The starting design is a nanobody modelled against an SCP2 sterol-binding domain-containing protein from Clostridia. Every structure here is computed, as is every gain, loss or tie.

The nanobody begins as: QVQLQESGGGLVQAGGSLRLSCVASGRNIENDLVVWFRQAPGKERKFVAAILGDILSYAESVKGRFTISRDNAKNTVHLQMNSLKPEDTAVYYCHSKDPVTQKSYWGKGTQVTVSS

The target reads: MTYEQVVAKVKAKFADADASSIEGTQAIQINLEGKNVEGIFYIEAKDGKVNVEPYDYHDNWATVTIAPTNLLKILDGKLDPAAAYAADKVVINGSADAVMRILKLAK

Structure prediction before any mutation:
């Protein structure tokens, strides 16, 4: 699986996400760390919608370091993000609350 | 010394209720991620419920039946378990993670047994 394929899958999981419960703009930076897949993208909750773009984010609420397989399991509902964080499968710098709020918007 | 103490387990009939408590000492867990896990004999430890600030999360198998809550005045997290089923039988563990230091703390567990 390539970086571009991972980002495409993540975009698909948030395409119909409803971020109306999120006040203002909240964003998290994702740093993918896999053997054959590395790269960054952000997930931004803004104006009731979620945007996923392959760029750095300024003023992100948190930076998340995660393997692509664990990220996709979380977005597929097969791994709870709180359980993953508890088990050190996710490294979070910044607001863990924001990470949980945003990742749970995935469909 | 940081310690987590679970209590409230026991034997209960199917359809019954139990309330688990996880009391912390040695540090304030108000801002921690607190997670309840459970482990049935011969199986892997599984996620049950989590609380971080006002964010609550539940395993699909317990949604609508279990409620996690926090009493910061008593440095305690509770798990209210309603409509209990035999498949809920397990040792329930409290886990607390400090989001600043990334350190994790575990309780020793409390047994929940649900008879049919």

Numbering runs sequentially along each chain, without an antibody scheme. The nanobody spans two helical patches. On one, its L33 (CDR1), F37 and F47 (framework) and H95 (CDR3) cover the target's A82, A83, Y85 and A86. On the other, its CDR2 residues L52 and I55 lie against the target's A96, D97, M100, R101 and K104.

The binder's S57 hydrogen-bonds to target D80 and K104. Its K97 forms a salt bridge with target D88, and both K97 and Q102 hydrogen-bond to target Y85. Each mutant changes the binder and is compared with the parent, the best design so far.

## Phenylalanine at 55

Is predicted binding enhanced by I55F? Yes, and this mutant becomes the parent. In CDR2, isoleucine touches target D97, M100, R101 and K104, whereas phenylalanine keeps only M100 and K104. The ring may fit well against methionine and the hydrocarbon stem of lysine, making up for its narrower reach.

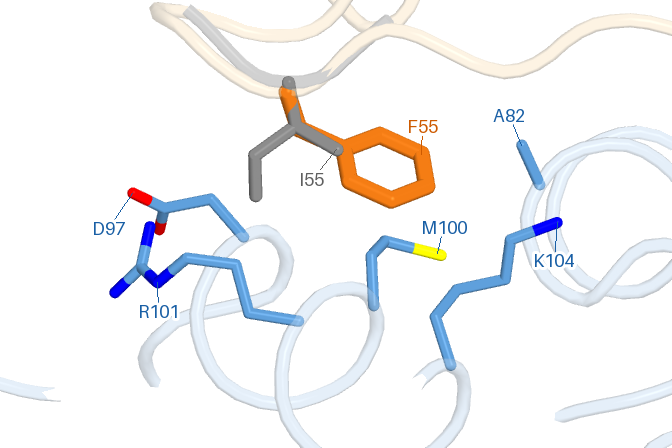
I55F near target M100 and K104, with the old side chain gray, the new one orange and target residues blue. These views use one predicted model apiece and draw its polar contacts as dashes; the description keeps to bonds found in a majority of the models.

## Histidine and lysine

Does G53H/S104K favour or disfavour binding in the model? It favours it, and both changes are kept. G53 in CDR2 has no lasting contact, but histidine rests on target D97 and hydrogen-bonds to it. In CDR3, S104 only grazes target A86, while lysine forms a salt bridge with target D88. Each gives an acidic residue a partner, so either could explain the gain.

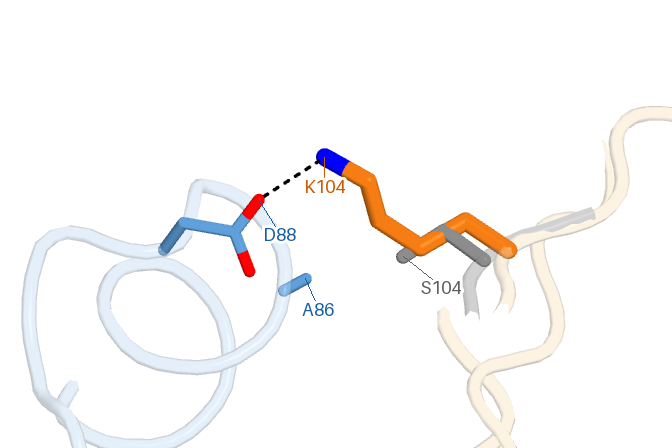
S104K beside target A86 and D88.

## A change in each CDR

Would you agree that L33K/H53N/H95M is a better predicted binder than the parent? No, it is far worse, with no reliable pose. In the parent, L33 and H95 cover target A86, and H53 bonds to target D97. Putting a charge at 33 against a nonpolar patch may be costly, but the changes cannot be separated.

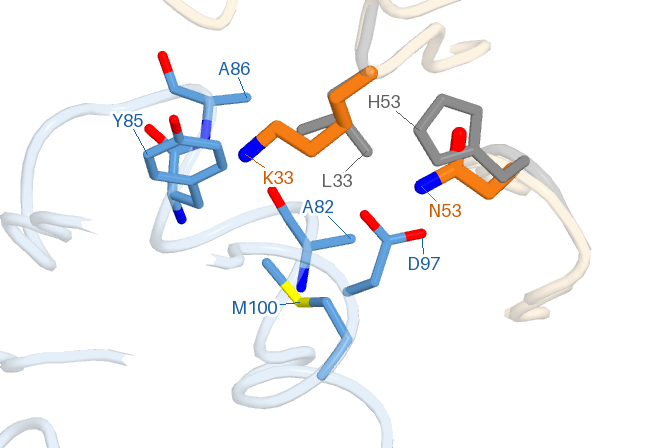
L33K and H53N laid onto the parent's pose, near target Y85, A86 and D97.

## Hydroxyls in CDR2

Does H53S/F55T enhance modelled binding? No, it greatly diminishes it. Serine hardly reaches target D97, so the histidine's hydrogen bond is gone. Threonine still meets target M100 and K104, but offers less nonpolar surface than phenylalanine. Both side chains may be too short.

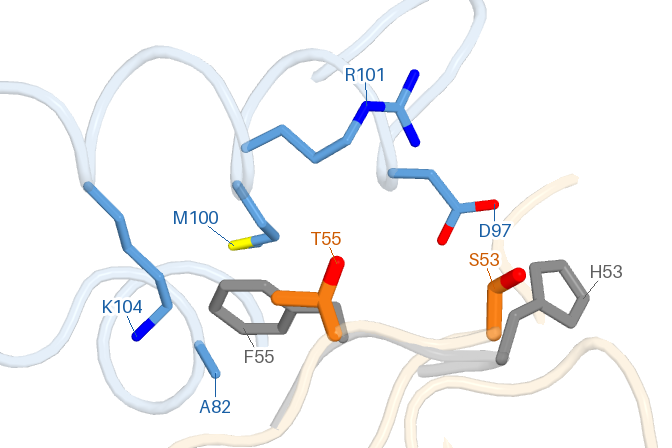
F55T and H53S near target D97, M100 and K104.

## Positions 52 and 97

Is L52H/K97I expected to help or hinder binding? It hinders it severely, and the model finds no convincing placement. Histidine makes position 52 more polar where leucine lies on target A96 and D97. Isoleucine cannot reproduce the salt bridge from binder K97 to target D88. Either loss could matter.

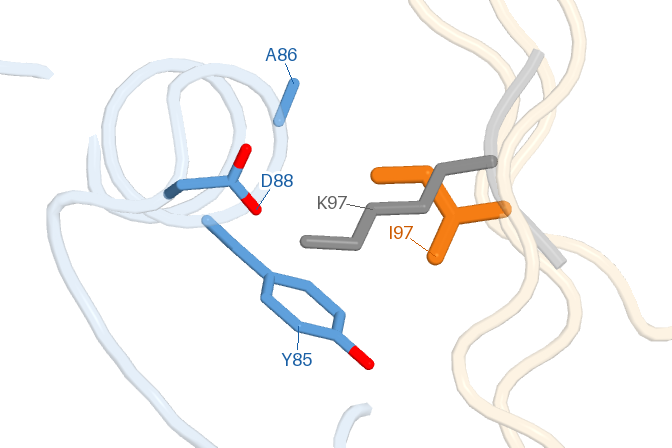
K97I with target Y85, A86 and D88.

## Three changes in CDR2

Is it fair to call L52F/F55I/S57E a better predicted binder? No, it is far worse. F52 adds target M100 to its contacts, while I55 trades target M100 and K104 for D97 and R101. E57 gains a hydrogen bond to the target's A82 backbone but puts negative charge near D80, formerly the serine's partner. Repulsion is a plausible cause, as is the loss of binder H53's bond to target D97.

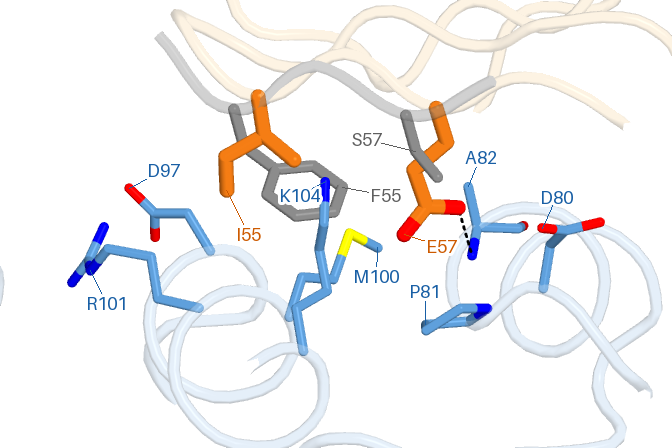
S57E and F55I near target D80, A82, D97 and R101.

## Tryptophan at 55

Is computed binding enhanced by F55W? No, it falls sharply. Tryptophan keeps the phenylalanine's contacts with target M100 and K104 and extends to P81 and A82. The contacts alone do not explain the drop, though the double ring may be too bulky here.

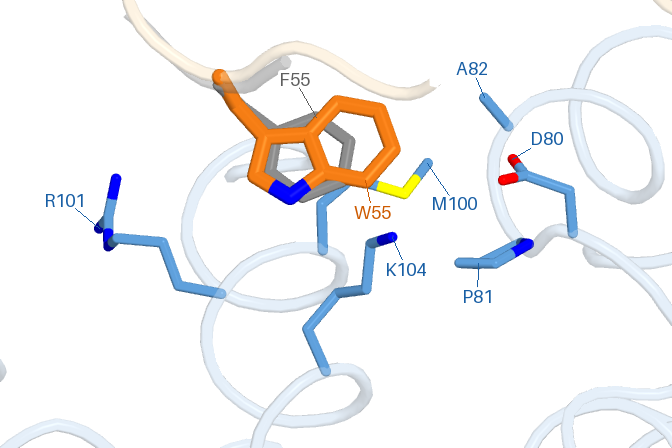
F55W among target P81, A82, M100 and K104.

## Glutamine and leucine

Does S57Q/P99L favour or disfavour predicted binding? It does neither, so the parent stays. Q57 gives up the serine's hydrogen bonds, lying against target D80 and P81 and bonding to the A82 backbone instead. In CDR3, L99 settles on target Y85, which proline only brushes, but binder Q102 loses its bond to that tyrosine. The gains and losses may cancel.

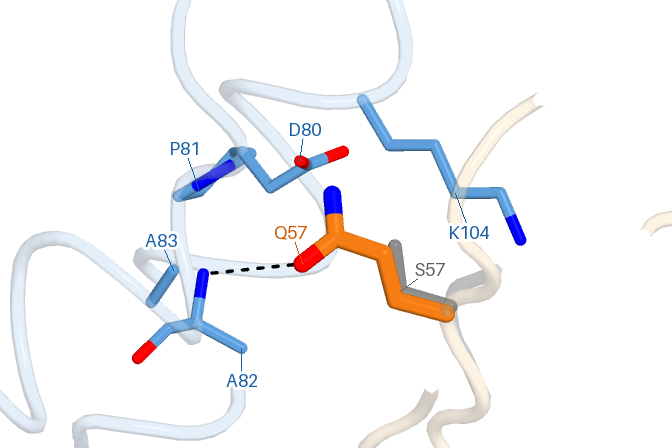
S57Q beside target D80, P81 and A82.

## Branched side chains at 33 and 55

Would you expect L33V/F55I to outdo the parent? In the model it does, and it becomes the new parent. Valine keeps target A82 and Y85 but lets go of A86, and binder V35 now reaches A82. I55 regains target D97 and R101 alongside M100 and K104. Since phenylalanine beat isoleucine earlier, either valine supplies the gain or the preference at 55 depends on its surroundings.

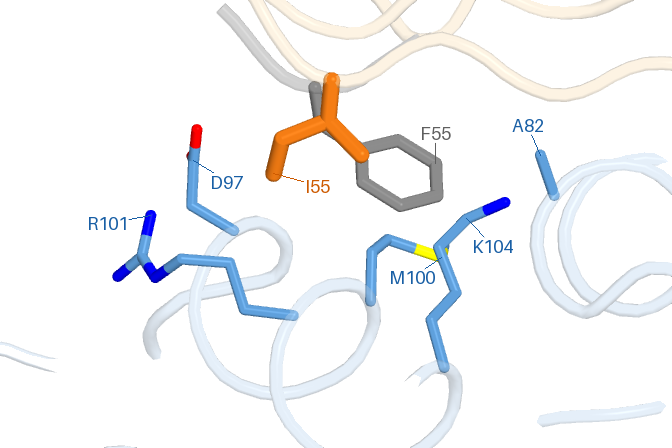
F55I near target D97, M100, R101 and K104.

## A pair of tyrosines

Does H53Y/I55Y enhance predicted binding? No, it diminishes it. Y53 touches target D97 without the histidine's hydrogen bond. Y55 bonds to target D80 and meets A82, but leaves D97 and R101. Binder V35, F37 and H95 also lose their contacts with target A82 and A86, suggesting that the rings disturb the wider fit.

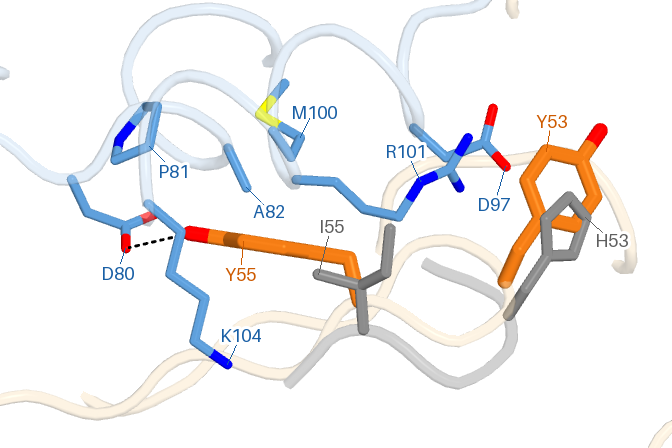
I55Y and H53Y near target D80, A82 and D97.

## Methionine and tyrosine

Does V33M/K97Y help or hinder modelled binding? It hinders it greatly, and the nanobody shifts position. M33 keeps target Y85 but exchanges A82 for M100. Y97 lies on target Y85 and A96 and bonds to the I92 backbone, forfeiting the salt bridge to D88. Both mutants lacking binder K97 fare badly, hinting that it anchors the pose, though neither isolates it.

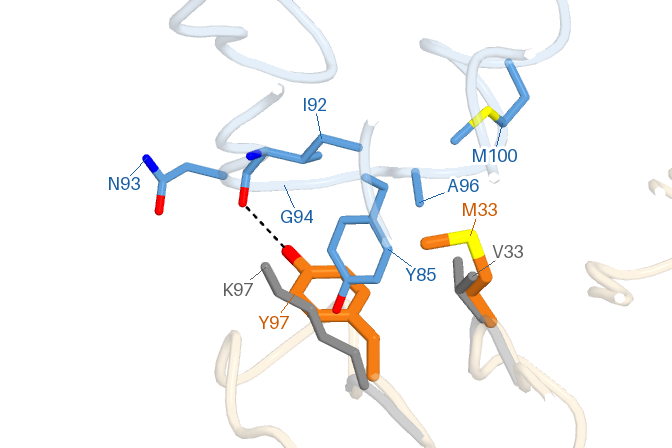
K97Y and V33M near target Y85, I92 and M100, with the parent laid onto the new pose.

## Leucine and valine

Would you agree that V33L/P99V is the better predicted binder? No, it is about equal and is not kept. L33 recovers target A86, and V99 rests on target Y85 and A96, improving on the proline's faint touch. Perhaps offsetting this, binder V35 and H95 lose their packing, and S57 loses its bond to target D80.

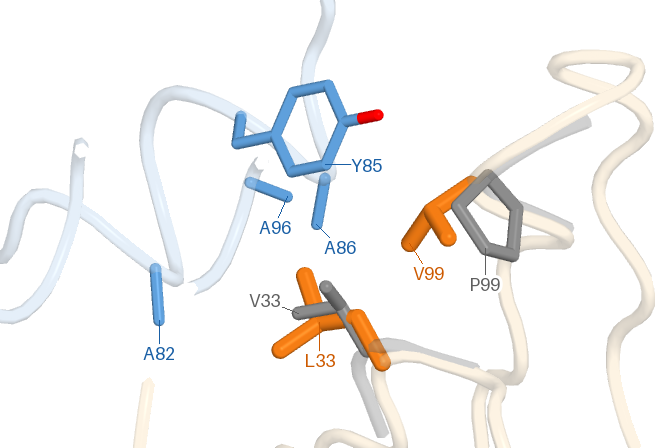
V33L and P99V with target A82, Y85, A86 and A96.

## Isoleucine at 56

Is computed binding enhanced by L56I? No, it is essentially unaltered, and the parent stays. L56 in CDR2 scarcely meets target K104, while I56 hydrogen-bonds to it through the backbone. The binder's own K104 also gains a bond to the target's A86 backbone. Neither bond involves the new side chain, and together they bring no clear benefit.

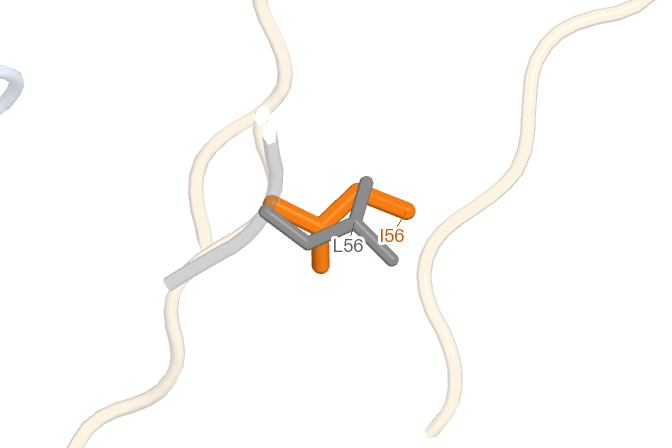
L56I, with no target residue close enough to be drawn.

## Leucine and threonine

Does V33L/I55T favour or disfavour predicted binding? It strongly disfavours it. L33 again adds target A86 as binder V35 and H95 lose contact. T55 merely skims target D97, M100, R101 and K104, all of which isoleucine covers. Because V33L is tolerated alongside P99V, the smaller, more polar threonine is the likelier cause.

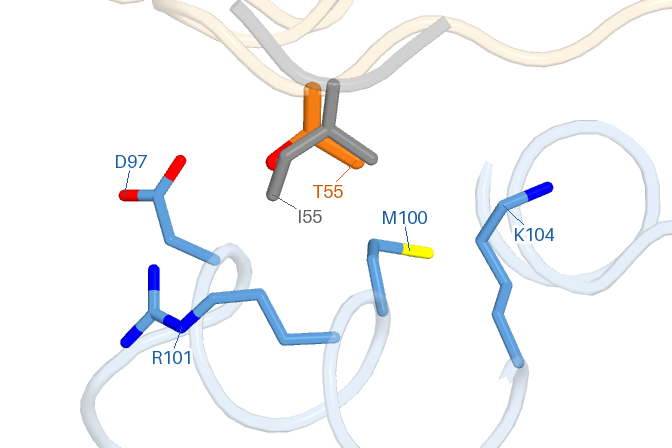
I55T facing target D97, M100, R101 and K104.

## Positions 35, 50 and 57

Is V35I/A50I/S57H a better predicted binder than the parent? No, it is far worse and has no dependable pose. In the parent, V35 touches target A82, A50 sits just off target D80 and A82, and S57 bonds to target D80 and K104. All three replacements are larger, so together they may crowd this area.

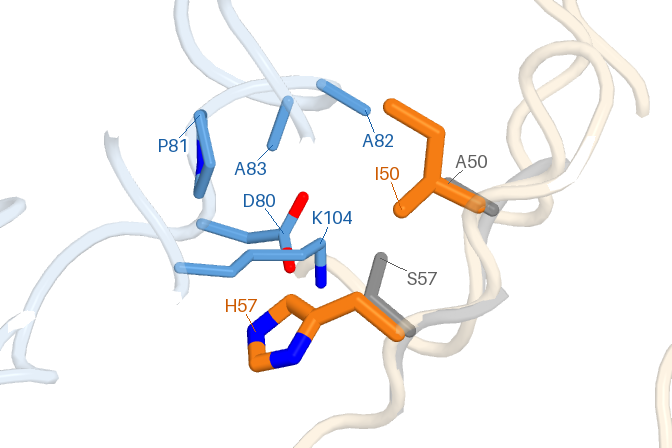
S57H and A50I laid onto the parent's pose, near target D80, A82 and K104.

## Tyrosine at 57

Does S57Y enhance modelled binding? No, it diminishes it. Tyrosine spreads across target D80, P81, M100 and K104 and bonds to the M100 backbone, but loses the serine's bonds to D80 and K104. Glutamine loses those too in a mutant that ties, so the ring's bulk may be part of the cost.

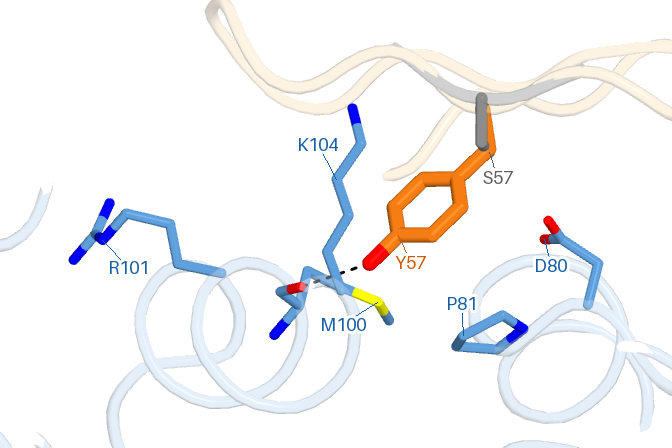
S57Y among target D80, P81, M100 and K104.

## Positions 31, 56 and 99

Is N31D/L56I/P99T expected to favour or disfavour binding? It favours it, and all three changes are kept. Position 31 in CDR1 has no steady contact before or after. The backbone bonds seen with L56I return, and T99 rests on target Y85 and A96. L56I alone is neutral, which points to the other changes or the combination. Yet valine at 99 makes the same contacts in a mutant that ties, so the gain is not fully explained.

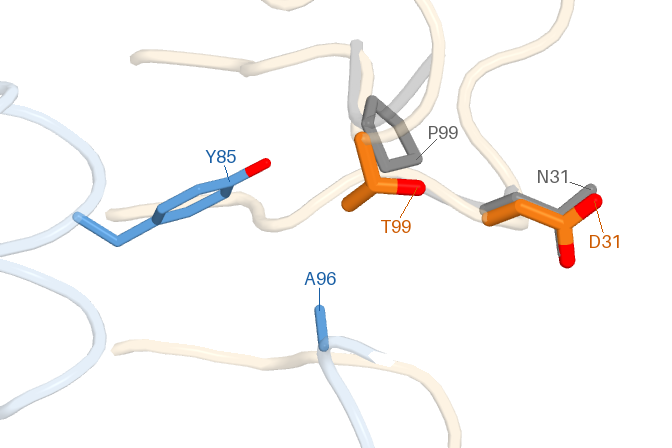
P99T and N31D, with target Y85 and A96.

## Tyrosine at 56

Would you agree that I56Y improves on the parent's predicted binding? No, it is about equal and is not adopted. Both residues hydrogen-bond to target K104 through the backbone, which probably explains why the side chain matters little.

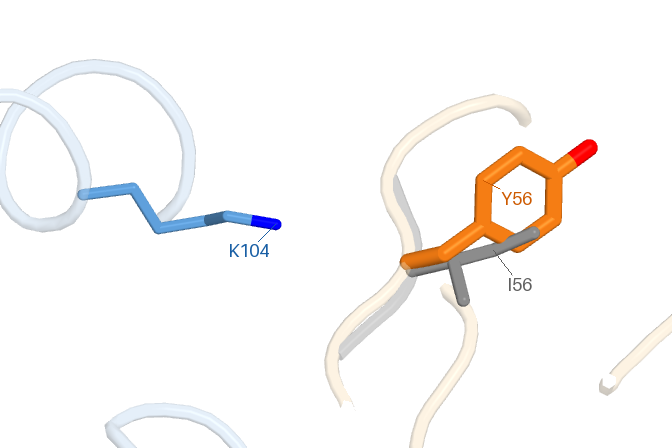
I56Y beside target K104.

## What the predictions favour

The best design carries N31D/L33V/G53H/L56I/P99T/S104K, with isoleucine back at 55. It is predicted to bind far better than the start, with a confidently modelled interface.

Its sequence is: QVQLQESGGGLVQAGGSLRLSCVASGRNIEDDVVVWFRQAPGKERKFVAAILHDIISYAESVKGRFTISRDNAKNTVHLQMNSLKPEDTAVYYCHSKDTVTQKKYWGKGTQVTVSS

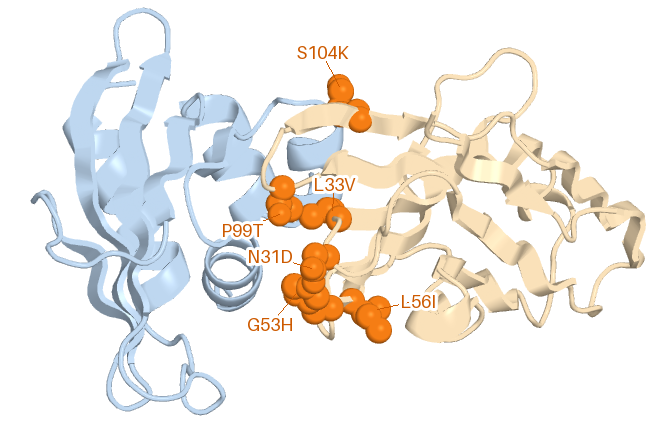
The final complex, with the target pale blue, the binder pale orange and side chains that differ from the start as orange spheres.

Over target A82, A83, Y85 and A86, the predictions favour compact nonpolar residues at binder positions 33 and 35, backed by F37, F47 and H95. On the other helix, they favour leucine at 52 and isoleucine or phenylalanine at 55, against the target's stretch from A96 to K104.

The target's acidic residues are best met by hydrogen-bond donors and positive charge: binder H53 for D97, S57 for D80, and K97 and K104 for D88. Binder T99 and Q102 complete the contact with target Y85, while position 56 tolerates several side chains.

The clearest things to avoid are tryptophan at 55 and tyrosine at 57, each unfavourable alone. Mutants with several changes also caution against threonine at 55, a charge at 33, an acid beside target D80, and replacing binder H53 or K97. In these models, touching more of the target is no guarantee of a better design.